# Fitting a nanobody to the helices of an Hpt domain

How does a protein grip a surface that is both acidic and greasy? Carboxylates favor water or positive partners, while the hydrocarbon side chains between them favor burial. This is the problem posed by a largely helical site on an Hpt domain-containing protein from Paracoccaceae.

Target sequence: MSGMIAWSRVNELREEIGNEDFDEVVALLLREVEEVIGRLRDAPEIERMEADLHFVKGSALNLGFRSLAELCDLGERQCAAGAANEVRLEEIIGAYERSKTRFQSEMPRFLGS

Starting nanobody (VHH): QVQLVESGGGLVQAGGSLRLSCAASGSILRILSMGWYRQAPGKERELVAAIRRGGSTNYADSVKGRFTISRDNAKNTVYLQMNSLKPEDTAVYYCNFEPVIRRGLRVVRESYWGKGTPVTVSS

This is the structural model for those sequences.
């Protein structure tokens, strides 16, 4: 069984934000993550990478993207240890794309009508 | 931190007009709701008007048709145009913003209030 999306966390976010505004906030989070993912894909910068991975990790945790959050956490720690060149950007980007696809396909089942 | 600054209150004759404004500053991801509440002496604070980011509005029945709320998203500012003022509009008016912010790794919706701006409508 996939544990890719922590739907209990997503429901906690929905309760925090409110049903009326939840969809807008999710869309905002996804757009911001995609902008950072795009930069990491196209023009990664060593001096920005720790902050970028920290940002993506935070957004992933809020959206229940469990695998993405774990990969970003590892990458963030690698940057802090001076090993930014060891960050596996392709794995991080792939985890995002899979998580987004799973989130969109499962959302009607777990978040309602 | 988010800080709110209100302006535009004062003393006005019945039938007159005032324009309130409230600007938010600080580290804000998005402001979903902006609004105005008022509190007269001895009464509970009540909603006057609110406006969402998409432009939909909600007004208290007692002000509908006389008050107009608007927002400037670029300036994080909300306005309340108060026309045809009545003595019963006398109150302290408070702006309220509901921003979405990042607090550590969490995304949260919080509520911030201005200090209040007095409005007195004399007969």
């Amino acid at each position: 069984m996939s544990g890719m999306i922590a739907w209990s966390r997503v429901n906690e976010l929905r309760e925090e934000i409110g049903n009326e505004d939840f969809d807008e906030v999710v869309a905002l989070l996804l757009r911001e993550v995609e902008e950072v993912i795009g930069r990491l894909r196209d023009a990664p910068e060593i001096e920005r990478m720790e902050a970028d991975l920290h940002f993506v990790k935070g957004s992933a945790l809020n959206l229940g993207f469990r695998s993405l959050a774990e990969l970003c956490d590892l990458g963030e720690r690698q940057c802090a240890a001076g090993a930014a060149n060891e960050v596996r950007l392709e794995e991080i980007i792939g985890a995002y794309e899979r998580s987004k696809t799973r989130f969109q396909s499962e959302m009607p089942r777990f978040l309602g009508s | 931190q988010v800080q709110l600054v209100e302006s535009g209150g004062g003393l006005v004759q019945a039938g007159g007009s005032l324009r309130l404004s409230c600007a938010a500053s600080g580290s804000i991801l998005r402001i979903l709701s902006m609004g105005w509440y008022r509190q007269a002496p001895g009464k509970e604070r009540e909603l006057v008007a609110a406006i969402r980011r998409g432009g939909s509005t909600n007004y208290a029945d007692s002000v509908k048709g006389r008050f107009t709320i608007s927002r400037d998203n670029a300036k994080n500012t909300v306005y309340l145009q108060m026309n045809s003022l009545k003595p019963e509009d006398t109150a302290v008016y408070y702006c309220n913003f509901e921003p979405v912010i990042r607090r550590g790794l969490r995304v949260v919706r919080e509520s911030y209030w201005g200090k209040g701006t007095p409005v007195t409508v004399s007969s």

Numbering is sequential along each chain, rather than by an antibody scheme. All structures and binding outcomes here are computed, and none has been tested experimentally.

Initially, the binder's Arg30, Arg52, Arg102 and Arg109 form salt bridges with the target's Glu24, Glu20, Glu32 and Asp21, respectively. Binder Leu105 and Val107 make backbone hydrogen bonds to target Asn62. Each variant is built on, and compared with, the best design so far, called the reference.

## p.Arg106Gln

Engineered into the reference, p.Arg106Gln is predicted to loosen binding. Arg106, in CDR3, only grazes the target's Glu16 and Asn62, and glutamine keeps just the brush with Asn62. Such faint contacts explain little, though losing a positive charge near an acidic surface may matter.

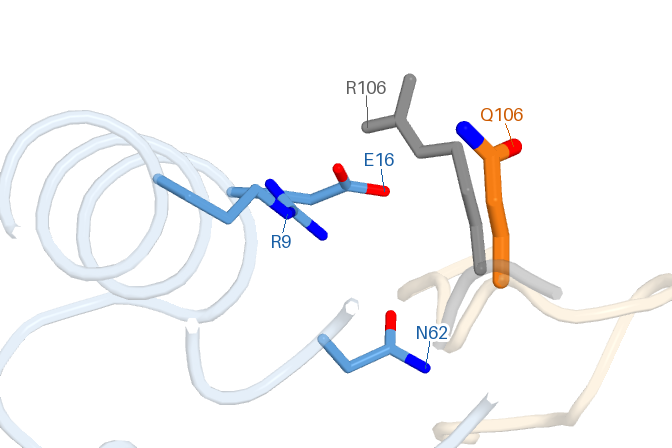
The p.Arg106Gln site, with the old side chain gray, the new one orange, and target Arg9, Glu16 and Asn62 blue. Dashes in these pictures mark polar contacts in a single prediction; some don't hold up in repeat predictions, and the text doesn't count them.

## p.Arg109Ser

Carrying p.Arg109Ser, the binder is expected to bind worse than the reference. This CDR3 arginine lies against target Ile17, hydrogen-bonds to its backbone and pairs with Asp21. Serine instead contacts Glu16, including through a backbone hydrogen bond, and binder Arg52 loses its packing against Glu20. A short, neutral side chain apparently cannot replace arginine's reach and charge.

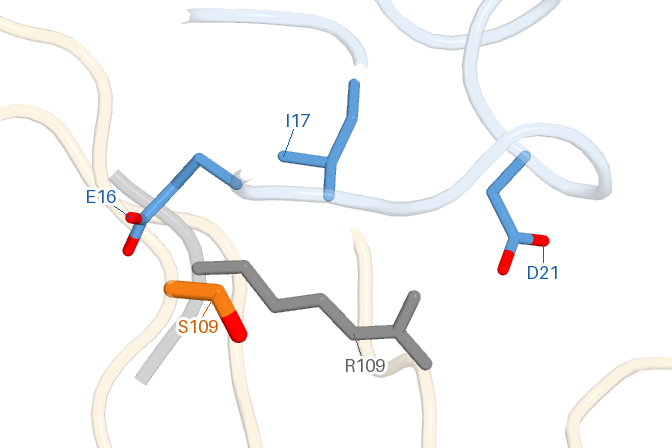
Close-up of p.Arg109Ser with target Glu16, Ile17 and Asp21.

## p.Leu105Ile

If p.Leu105Ile is introduced, the target is predicted to find the binder a looser partner. Leu105, in CDR3, rests against target His54 and Gly58. Isoleucine keeps the backbone hydrogen bond to Asn62 but loses that packing. Glycine leaves a helix surface open to close approach, and branching at the beta carbon may put the bulk in the wrong place to exploit it.

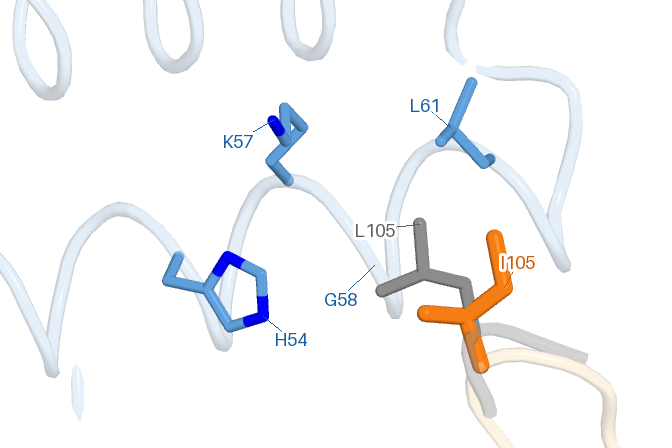
Close-up of p.Leu105Ile with target His54, Lys57, Gly58 and Leu61.

## p.Leu105Val

The computed binding call for p.Leu105Val is a large loss. No reliable bound arrangement emerges, so there are no new contacts to inspect. Valine is beta-branched like isoleucine but shorter, and plausibly falls further short of the target's His54 and Gly58.

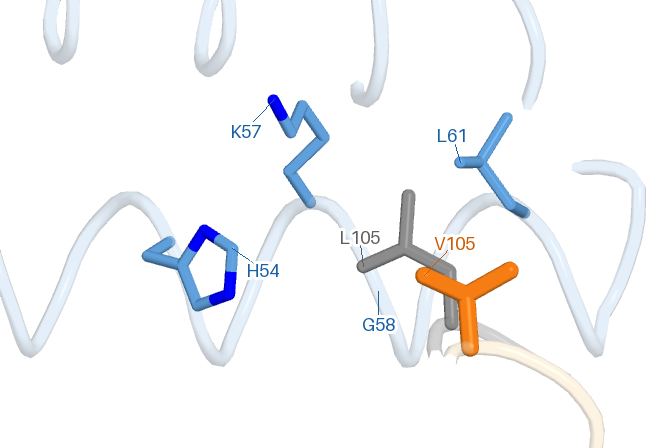
Close-up of p.Leu105Val with target His54, Lys57, Gly58 and Leu61.

## p.Leu105Tyr

With p.Leu105Tyr, the binder roughly matches the reference in predicted binding. Tyrosine trades the target's His54 and Gly58 for Leu61 and retains the backbone hydrogen bond to Asn62. The position seems to accept a larger residue that finds alternative packing. Leucine stays.

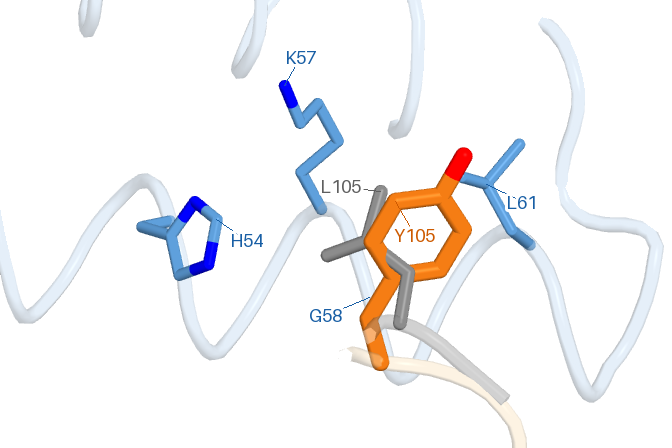
Close-up of p.Leu105Tyr with target His54, Lys57, Gly58 and Leu61.

## p.Ser33Leu

Introducing p.Ser33Leu tightens predicted binding. Neither serine nor leucine at this CDR1 position touches the target consistently, so the contacts offer no explanation. Leucine might support the binder's own loops. The substitution joins the reference.

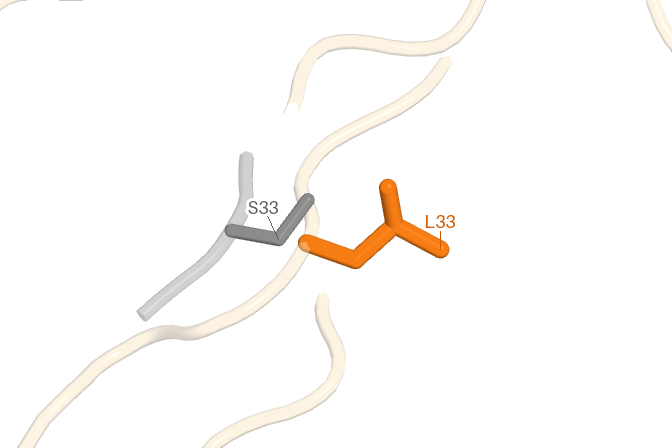
Close-up of p.Ser33Leu, with no target residue near enough to draw.

## p.Arg30Met

Carrying p.Arg30Met, the binder is predicted to bind better than the reference. In the current reference, this CDR1 arginine leans on target Glu24 without its earlier salt bridge. Methionine keeps that contact and adds Val25 and Leu28. A flexible, nonpolar chain probably suits this hydrophobic patch better than a charged one, and it is carried forward.

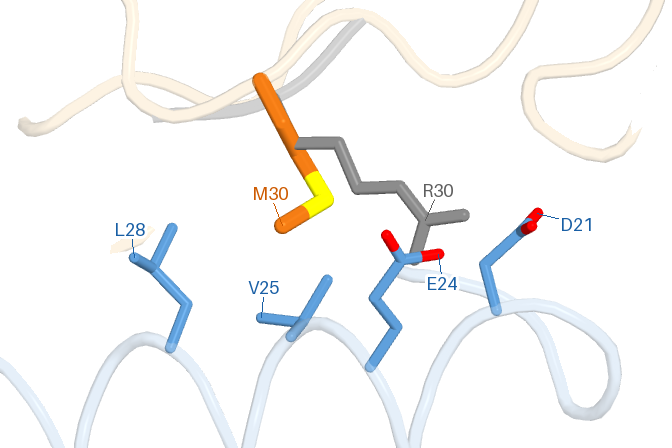
Close-up of p.Arg30Met with target Asp21, Glu24, Val25 and Leu28.

## p.Val108Met

With p.Val108Met, the target is expected to find the binder a far looser partner. Val108, in CDR3, makes only glancing contact with target Glu16, yet methionine yields no dependable model of the complex. That contact hardly accounts for so large an effect. Valine's preference for an extended backbone may help shape the loop.

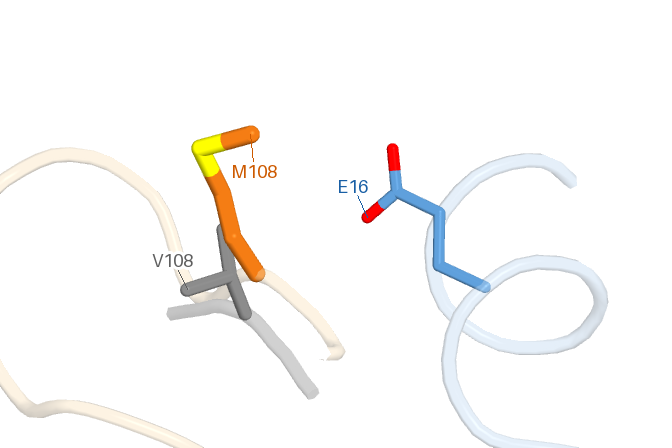
Close-up of p.Val108Met with target Glu16.

## p.Leu29Ile

The predicted call for p.Leu29Ile is a loss of binding. Both isomers at this CDR1 position sit against target Leu28, so the contacts do not distinguish them. Moving the branch may subtly disturb the fit or the loop.

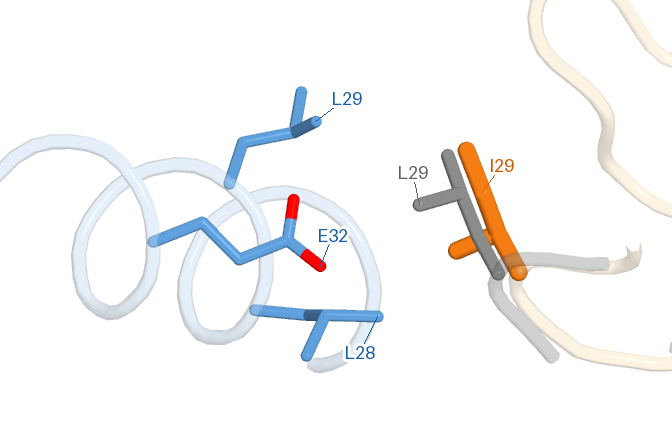
Close-up of p.Leu29Ile with target Leu28, Leu29 and Glu32.

## p.Val100Pro

The p.Val100Pro variant performs about as well as the reference in modelled binding. Val100, in CDR3, touches target Ile17 and Val25, whereas proline keeps only Val25. Elsewhere, binder Leu32, Leu105 and Val108 gain packing against target Val25, Leu61 and Glu16, respectively. Binder Met30, Leu105 and Arg109 lose it against Val25, His54 and Glu16. These exchanges seem to cancel, and valine stays.

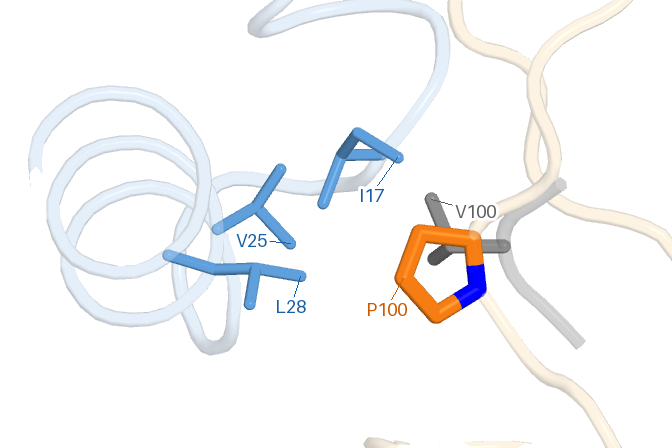
Close-up of p.Val100Pro with target Ile17, Val25 and Leu28.

## p.Arg106Tyr

Placed in the reference, p.Arg106Tyr weakens predicted binding. Binder Arg106 now lies near target Arg9, a potentially repulsive pairing, while tyrosine merely skims Arg9 and Asn62. Removing the like charge brings no net benefit, perhaps because arginine is also attracted to the wider acidic site.

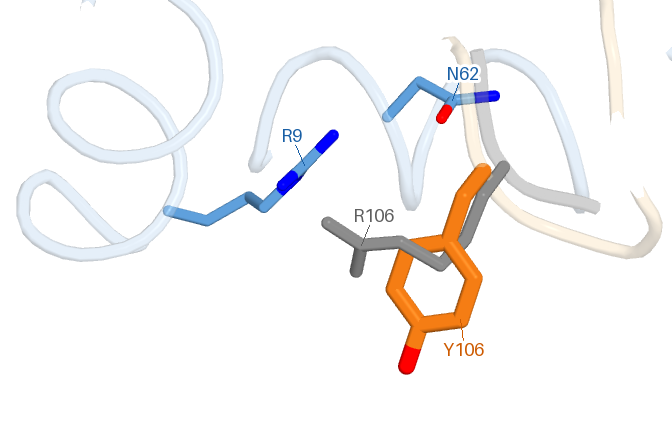
Close-up of p.Arg106Tyr with target Arg9 and Asn62.

## p.Val100Thr

Carrying p.Val100Thr, the binder is computed to bind worse than the reference. Threonine keeps target Val25 but loses Ile17. Binder Val108 gains packing against Glu16, but Arg109 loses its packing and backbone hydrogen bond there, and Arg52 loses a salt bridge to Asp21. Since proline gives up Ile17 without penalty, the likelier problem is a hydroxyl in nonpolar surroundings, or the lost polar bonds.

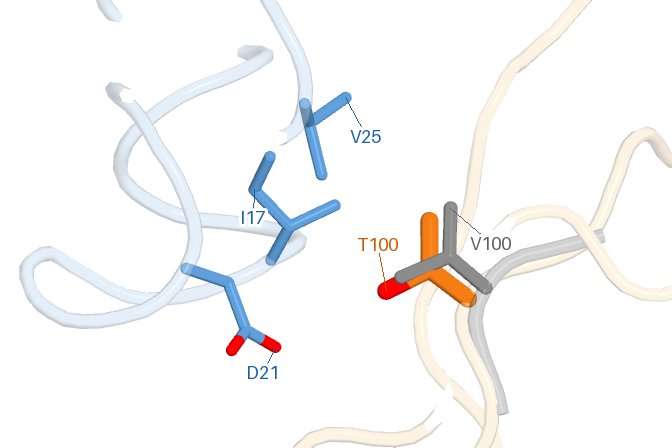
Close-up of p.Val100Thr with target Ile17, Asp21 and Val25.

## p.Arg52Tyr

If p.Arg52Tyr is introduced, the predicted partnership becomes much looser. Arg52, in CDR2, lies along target Glu20 and forms salt bridges with both Glu20 and Asp21. Tyrosine makes no lasting contact, and the binder shifts, losing its Leu29 packing against target Leu28 and its Arg109 packing against Glu16. This suggests that the charge pairing helps orient the whole nanobody.

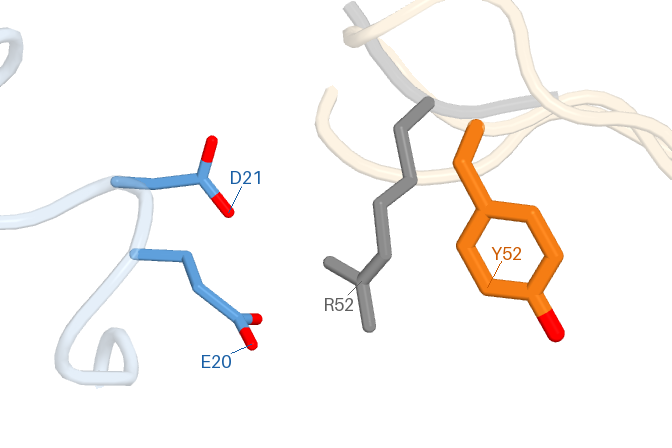
Close-up of p.Arg52Tyr with target Glu20 and Asp21.

## p.Arg106Ser

The modelled binding call for p.Arg106Ser is a loss. Serine removes the like-charge approach to target Arg9 and just brushes Asn62. Glutamine, tyrosine and serine differ widely in size but are all neutral, which points toward a role for charge that the direct contacts do not reveal.

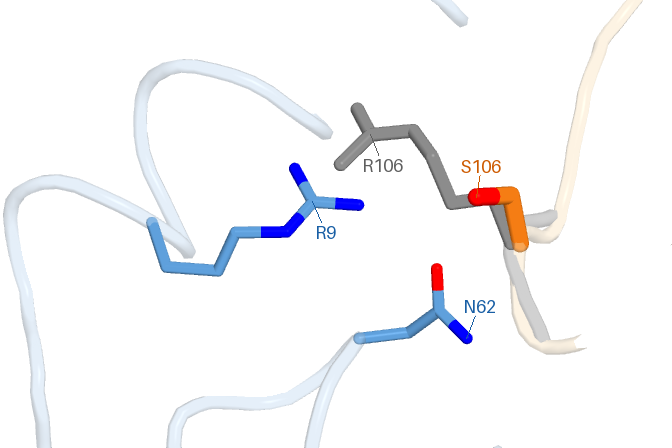
Close-up of p.Arg106Ser with target Arg9 and Asn62.

## p.Pro99Val

With p.Pro99Val, the binder outperforms the reference in predicted binding. Neither residue at this CDR3 position has steady contact with the target. Binder Met30 even loses target Leu28, while Arg52 and Arg53 lose salt bridges to Asp21 and Glu24, respectively. The contacts do not explain the gain, though releasing proline's backbone constraint may let the loop settle more favorably. Valine enters the reference.

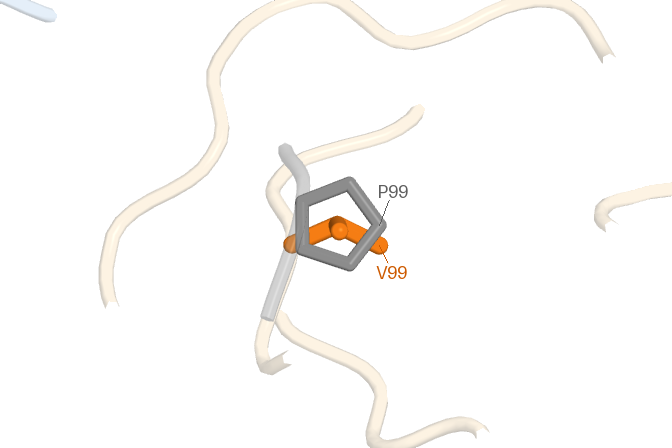
Close-up of p.Pro99Val, with no target residue near enough to draw.

## p.Leu105Met

Engineered into the reference, p.Leu105Met leaves predicted binding about the same. Leucine now lies across target His54, Lys57 and Gly58, and methionine reproduces this packing along with the backbone hydrogen bond to Asn62. Like leucine and tyrosine, it has reach and no beta branch, which may be what this surface requires. Leucine is retained.

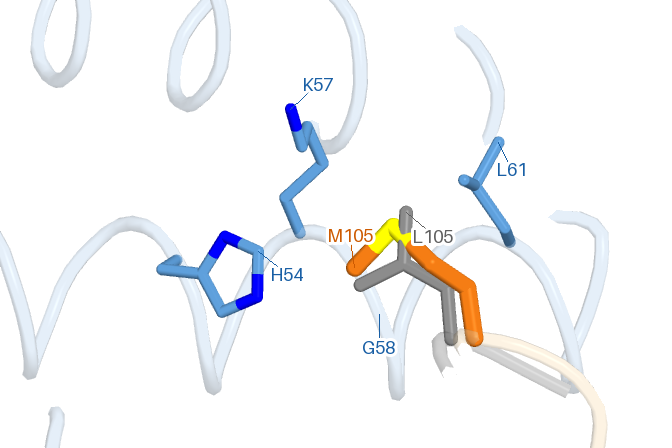
Close-up of p.Leu105Met with target His54, Lys57, Gly58 and Leu61.

## The resulting design

The best design carries p.Arg30Met/p.Ser33Leu/p.Pro99Val. Its predicted binding is far better than that of the starting nanobody, and its interface is modelled with confidence.

Final sequence: QVQLVESGGGLVQAGGSLRLSCAASGSILMILLMGWYRQAPGKERELVAAIRRGGSTNYADSVKGRFTISRDNAKNTVYLQMNSLKPEDTAVYYCNFEVVIRRGLRVVRESYWGKGTPVTVSS

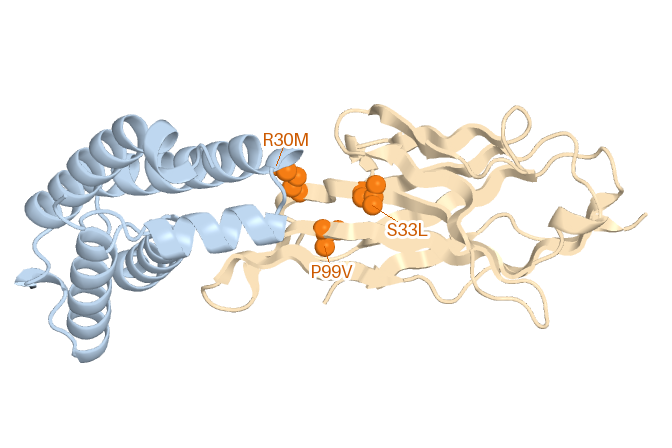
The whole final complex, with the target pale blue, the binder pale orange and side chains that differ from the start as orange spheres.

## What this target wants

The predictions favor positive, long side chains at the acidic part of the site. Binder Arg52 pairs with target Glu20, and Arg109 engages Glu16 and Ile17. Arg53 pairs with Asp21 and Arg102 with Glu32, although neither is varied here. Arginine is also preferred at binder position 106, despite the nearby target Arg9.

The exposed hydrocarbon favors nonpolar partners: binder Leu29 against target Leu28, Met30 against Glu24 and Val25, and Val100 against Ile17 and Val25, with proline tolerated at 100. Binder position 105 takes leucine, methionine or tyrosine along the helix bearing Gly58. Together with the untested Val107, it holds target Asn62 through backbone hydrogen bonds. Away from the interface, binder Leu33 and Val99 are favored, possibly for loop shape.

The models argue against neutral replacements at binder positions 52, 106 and 109, beta branching at 29 and 105, a hydroxyl at 100, and methionine in place of Val108.